Designing a minibinder against an E3 ubiquitin-protein ligase

The site on this E3 ubiquitin-protein ligase is built mostly from loops and strands, with charged, polar and nonpolar groups close together. A binder has to displace water from this mixed surface and make up for the hydrogen bonds lost along with it.

Target sequence: MANDSCCICLDDFSSTLHDVKELKCKHKFHVHCIEQALKQKSFCPMCNTPVGAPCGNQPIGGRMTWSMNNRIHLPGYDNFGAIVIRYSFSGGTQQHNHPHPGQRYSGTTRIAYLPDSHEGQEVLALLTRAFDARLIFTVGRSITSGRDNQITWNDIHHKTRTHGGAHGYGYPDPEYLKRVKEDLRAKGIY

Starting minibinder, 64 residues: RKMTKREQKYYNLLKEFMKEQGYPAFSDEIFFKFMDHVYENGDGDISEAQFAKLFLKLYKKATA

Modelled complex:
Amino acid sequence: MANDSCCICLDDFSSTLHDVKELKCKHKFHVHCIEQALKQKSFCPMCNTPVGAPCGNQPIGGRMTWSMNNRIHLPGYDNFGAIVIRYSFSGGTQQHNHPHPGQRYSGTTRIAYLPDSHEGQEVLALLTRAFDARLIFTVGRSITSGRDNQITWNDIHHKTRTHGGAHGYGYPDPEYLKRVKEDLRAKGIY
Amino acid sequence: RKMTKREQKYYNLLKEFMKEQGYPAFSDEIFFKFMDHVYENGDGDISEAQFAKLFLKLYKKATA
């Protein structure tokens, strides 16, 4: 929905010398007004649509690789092989956007599984974009071990086992691909 | 339903977090609904901060 005035400063667009910016959601603002608002919250002030590229605080220098293994069959996807994703990080030093700037964290390696189906390939592409946007991992105190200064999953869920069902962090889990796409969408990856 | 030792630890963490956020005490039913969500959604090696934020999100939905 188009607007004829800036909802932030209440001045109309036709009566001012200030430049006007239109967001992807089609709402318009004076440039200065929206730039200040986006520094506070990266959402459109009129409709709450996210603005700008997503970016997280995952440690820099990680690697994401994947391979297909047609001999792995995930329960619930018996007619498909598996996509095997590997994430790896060296140790490093926490930055200002981490809980304890200047303190060290140890490196880690994590493995995850997707079915090599059309939807699984779709999720792989979304996870690749999320990794590049530094959204897959963060640094914090592990809920599992209680140890501080650990690389942990962000709130984008992964299946780290091939079997054992949902409670075993594996398959079958018929709603998992839907849920992980919702996680990714909440981070601006869709 | 009886809490495991790990669930009691998580319960206590969330109790303190919600108190700090200014919310009333939550029921055991809401807690177990949340834990079932956690069990269904992959490994539990997320940060305590994100665990608490996820709970608050689900709490708000359950009490809206």

Every gain, loss and unchanged result here, like every structure, is computed rather than measured. Each trial edits the best design so far, called the template. The first template is the starting design, which cannot be placed on the target with confidence.

Trial 1 puts leucine in place of Asp45, a binder loop residue whose contacts are unknown. Predicted binding is weaker. The variant has no reliable placement either, so contacts cannot explain the result, and the edit is dropped.

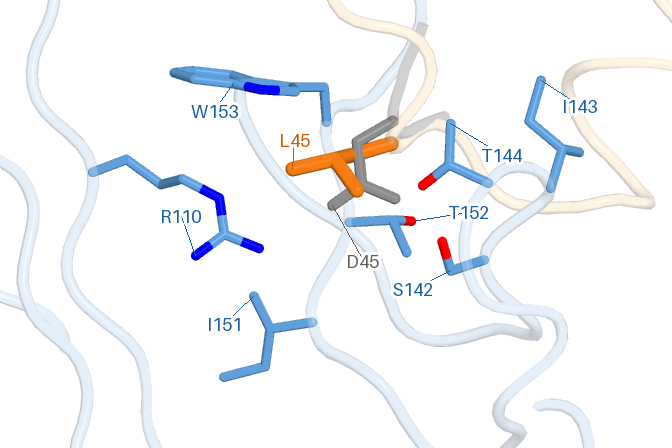
Leucine in place of Asp45 near target Arg110, Ser142 and Trp153, with the old side chain gray, the new one orange and target residues blue. In every panel, a dashed line is a polar contact in that particular model; the discussion ignores those that don't recur across predictions.

Trial 2 combines lysine in place of Arg6 and phenylalanine in place of Leu13, both in the first helix, with isoleucine in place of loop residue Gly42. Predicted binding is essentially unchanged. The pose remains uncertain, and the template stays.

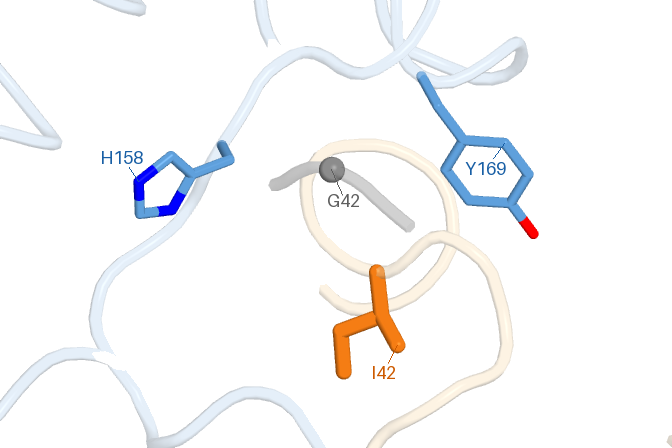
Isoleucine in place of Gly42, with target His158 and Tyr169.

Trial 3 tests lysine in place of Arg6 alone. It scores level with the template and is not kept. Lys6 preserves the positive charge and makes no lasting contact with the target.

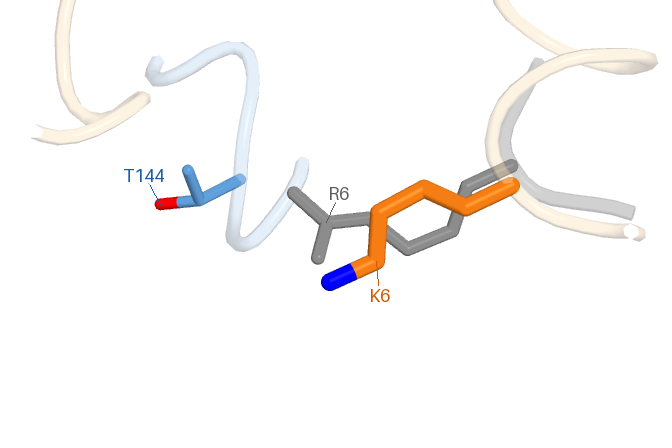
Lysine in place of Arg6, with target Thr144.

Trial 4 joins phenylalanine in place of Leu13 with glutamine in place of loop residue Ile46 and arginine in place of Glu48 in the third helix. Predicted affinity falls, and all are discarded. With no trustworthy pose, the loss cannot be traced to any one edit.

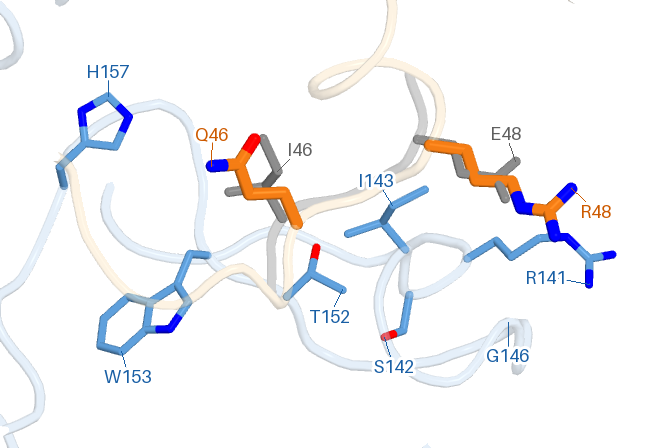
Glutamine in place of Ile46 and arginine in place of Glu48, with target Arg141, Ile143 and Trp153.

Trial 5 puts serine in place of Glu48. The variant scores below the template and is set aside. It loses length and negative charge at this position, but its placement is too uncertain to show which matters.

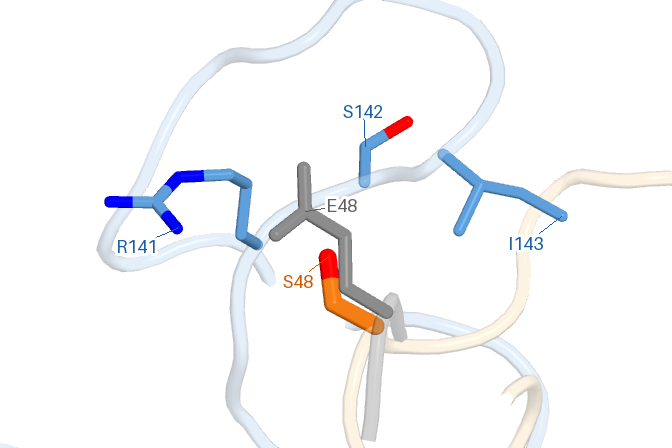
Serine in place of Glu48, with target Arg141, Ser142 and Ile143.

Trial 6 puts leucine in place of Gln50, also in the third helix. Predicted binding is far stronger. The binder now has a confident placement, with Leu50 resting against target Asn154 and Asp155. Although these partners are polar, leucine probably covers their carbon atoms at less cost in shed water than glutamine would pay. This design becomes the template.

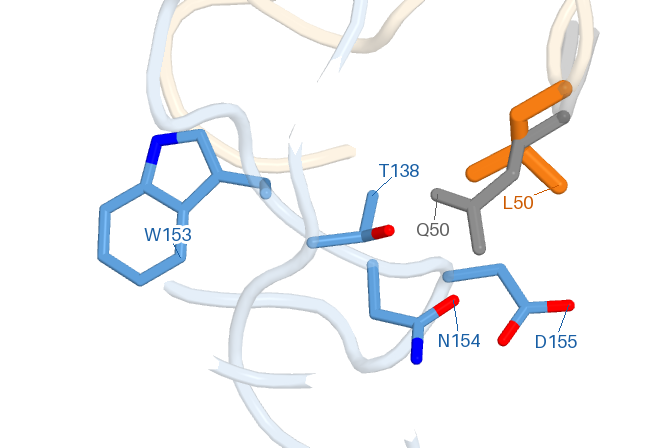
Leucine in place of Gln50, with target Trp153, Asn154 and Asp155.

Trial 7 puts alanine in place of Ile46, which lies against target Trp153 and shares a backbone hydrogen bond with target Ile143. Predicted affinity falls sharply, and Ile46 stays. The pose is no longer reliable, suggesting that a methyl group is too small to seat the loop on the tryptophan ring.

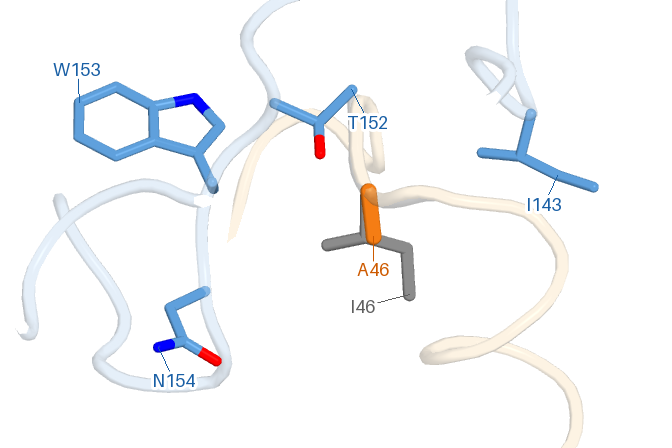
Alanine in place of Ile46, with target Ile143 and Trp153.

Trial 8 puts methionine in place of Tyr10, which touches target Ile143 from the first helix. Predicted binding is about the same, so the template stands. Met10 meets the same isoleucine, so this contact seems to need neither a ring nor a hydroxyl.

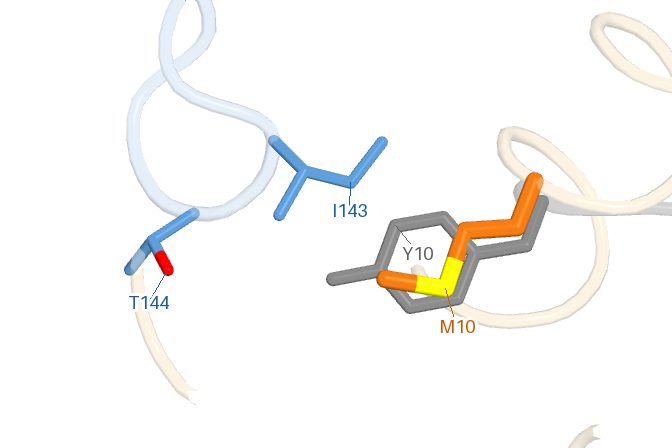
Methionine in place of Tyr10, with target Ile143 and Thr144.

Trial 9 edits the loop with valine in place of Asp43 and isoleucine in place of Ser47. Asp43 forms a salt bridge with target Arg110 and a hydrogen bond to target Trp153, while Ser47 sits against target Gly140. The variant scores far below the template and is discarded. It has no dependable pose. Valine may leave polar groups unpaired, or isoleucine may crowd the target backbone, but the effects are not separated.

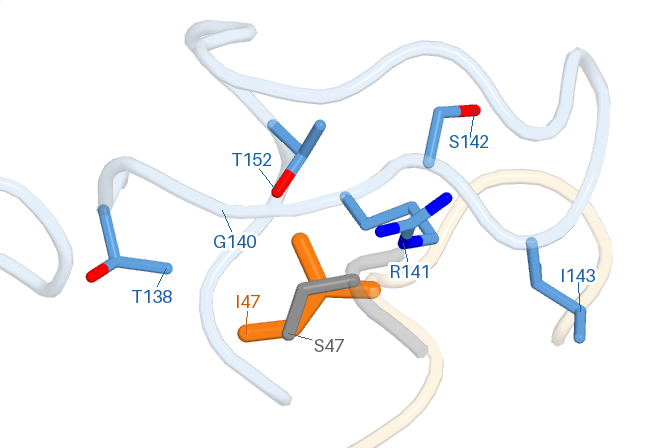
Isoleucine in place of Ser47, with target Thr138, Gly140 and Arg141.

Trial 10 puts valine in place of Arg6, which has no stable target partner, and phenylalanine in place of Tyr10, which touches target Ile143. Predicted affinity holds roughly steady, and neither edit is kept. Val6 also lacks a partner, and Phe10 retains the contact, again suggesting that nonpolar surface suffices there.

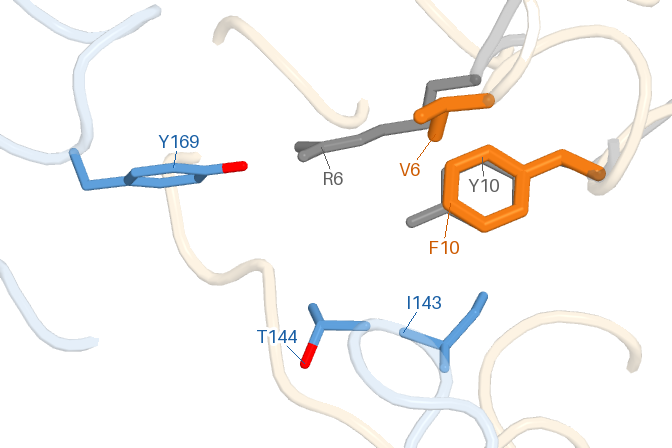
Valine in place of Arg6 and phenylalanine in place of Tyr10, with target Ile143, Thr144 and Tyr169.

Trial 11 puts asparagine in place of Asp43, the partner of target Arg110 and Trp153, and valine in place of Ile46, the partner of target Ile143 and Trp153. Predicted binding is improved, and both edits enter the template. Val46 keeps the contacts of isoleucine. Asn43 gives up the salt bridge, nestles against target Trp153 and His157, and hydrogen bonds to the backbone of target Asn154, Ile156 and His158. Binder Asn41 loses its contact with target His157. An amide both donates and accepts hydrogen bonds, which may suit this backbone better than a carboxylate does, though neither edit is tested alone.

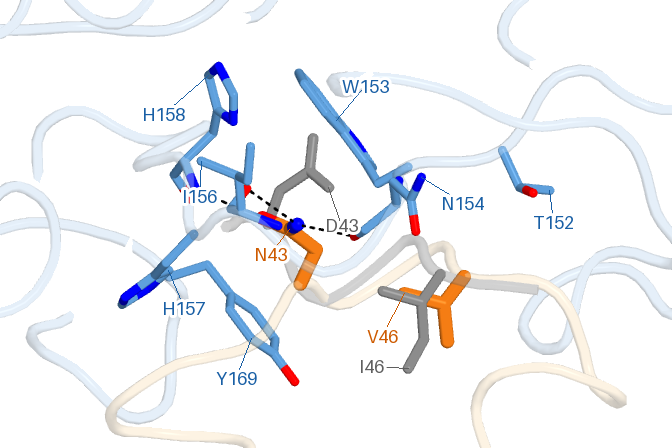
Asparagine in place of Asp43 and valine in place of Ile46, with the old binder laid onto the new pose beside target Trp153, Asn154, Ile156, His157 and His158.

Trial 12 brings lysine in place of Glu40 in the second helix, glutamate in place of loop residue Gly44, and serine in place of Ala49 in the third helix. The Glu40 backbone hydrogen bonds to target His157 and Arg179, Gly44 only grazes target Ile143, Thr144 and Tyr169, and Ala49 has no lasting contact. Predicted affinity rises, and all three are carried forward. Glu44 forms a salt bridge with target Arg161 and lies against target Tyr169. Lys40 keeps the backbone bonds and adds packing against target Arg179, while Ser49 stays unengaged. The new charge pair is a plausible contributor, but the gain belongs to the set.

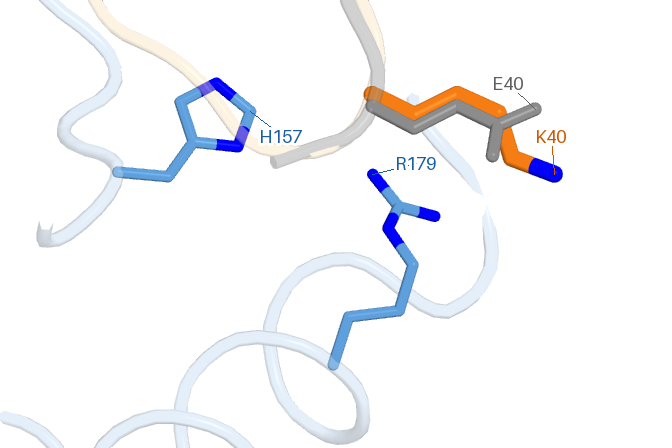
Lysine in place of Glu40, with target His157 and Arg179.

Trial 13 puts phenylalanine in place of Tyr39, a second-helix residue leaning on target His167 and Tyr169. Predicted binding is reduced, so tyrosine stays. Phe39 touches the same residues, while binder Lys40 stops packing against target Arg179 and binder Asn41 gains a hydrogen bond to it. The hydroxyl may influence how the helix settles, but the contacts offer no clear explanation.

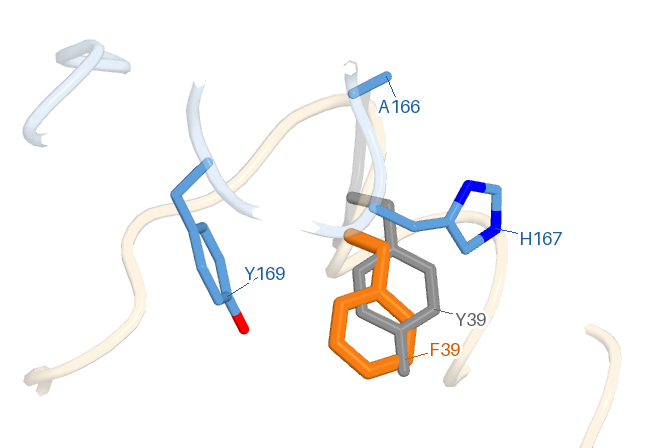
Phenylalanine in place of Tyr39, with target Ala166, His167 and Tyr169.

Trial 14 puts alanine in place of Glu16, a first-helix residue with no persistent target contact. The variant scores about even with the template and is not adopted. Ala16 is likewise unengaged, which probably explains the result.

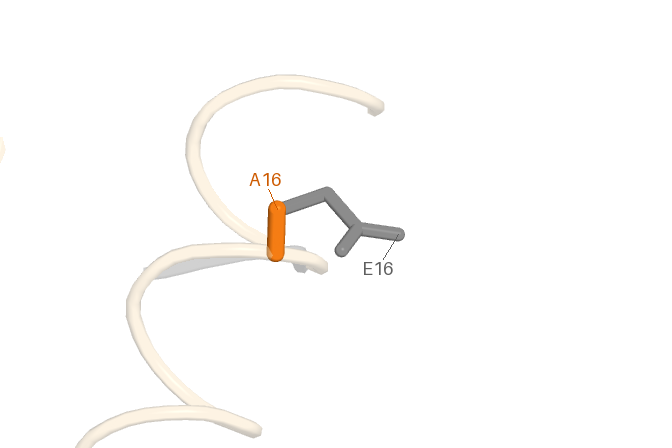
Alanine in place of Glu16, with no target residue close enough to draw.

Trial 15 puts valine in place of Leu13, which rests on target Ile143. Predicted binding is effectively unchanged, and the template is retained. Val13 loses that contact, binder Lys9 loses its hydrogen bond to the target Ile143 backbone, and binder Arg6 approaches the like-charged target Arg161. These first-helix interactions appear to count for little.

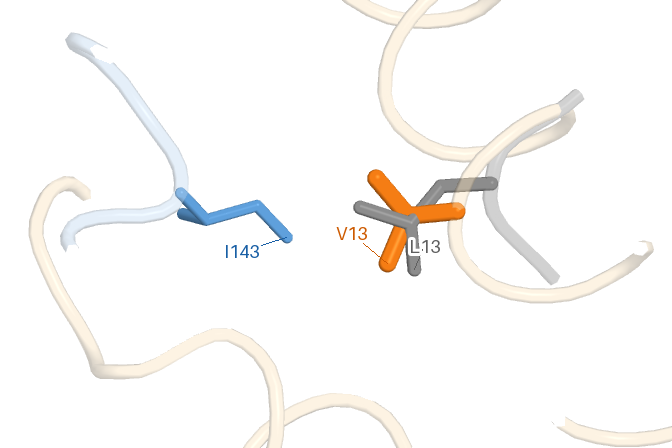
Valine in place of Leu13, with target Ile143.

The best design is the template from trial 12, which scores far above the start and has a confident predicted interface. It carries Lys40, Asn43, Glu44, Val46, Ser49 and Leu50.

Final sequence: RKMTKREQKYYNLLKEFMKEQGYPAFSDEIFFKFMDHVYKNGNEDVSESLFAKLFLKLYKKATA

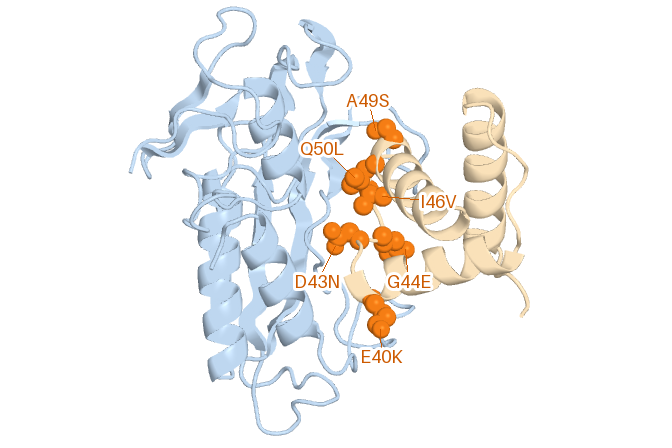
The final complex, with the target pale blue, the binder pale orange and side chains that differ from the start as orange spheres.

The predictions favor an interface carried by the binder's loop and the helix ends flanking it, roughly positions 39 to 51. Leucine at 50, against target Asn154 and Asp155, gives the clearest single gain. Position 46 favors a branched nonpolar side chain, isoleucine or valine, on target Trp153. Combined edits support asparagine at 43 for the target backbone, glutamate at 44 for target Arg161, and lysine at 40 beside target Arg179.

The predictions also favor keeping Tyr39, Asp45 and Glu48. In the final model, Asp45 pairs with target Arg110 and hydrogen bonds to target Ser142 and Thr144, while Glu48 lies against target Arg141 and Ile143. Binder positions 6, 10, 13 and 16 tolerate the edits tried. The changes to avoid are alanine at 46, leucine at 45, serine at 48, phenylalanine at 39, and valine at 43 together with isoleucine at 47.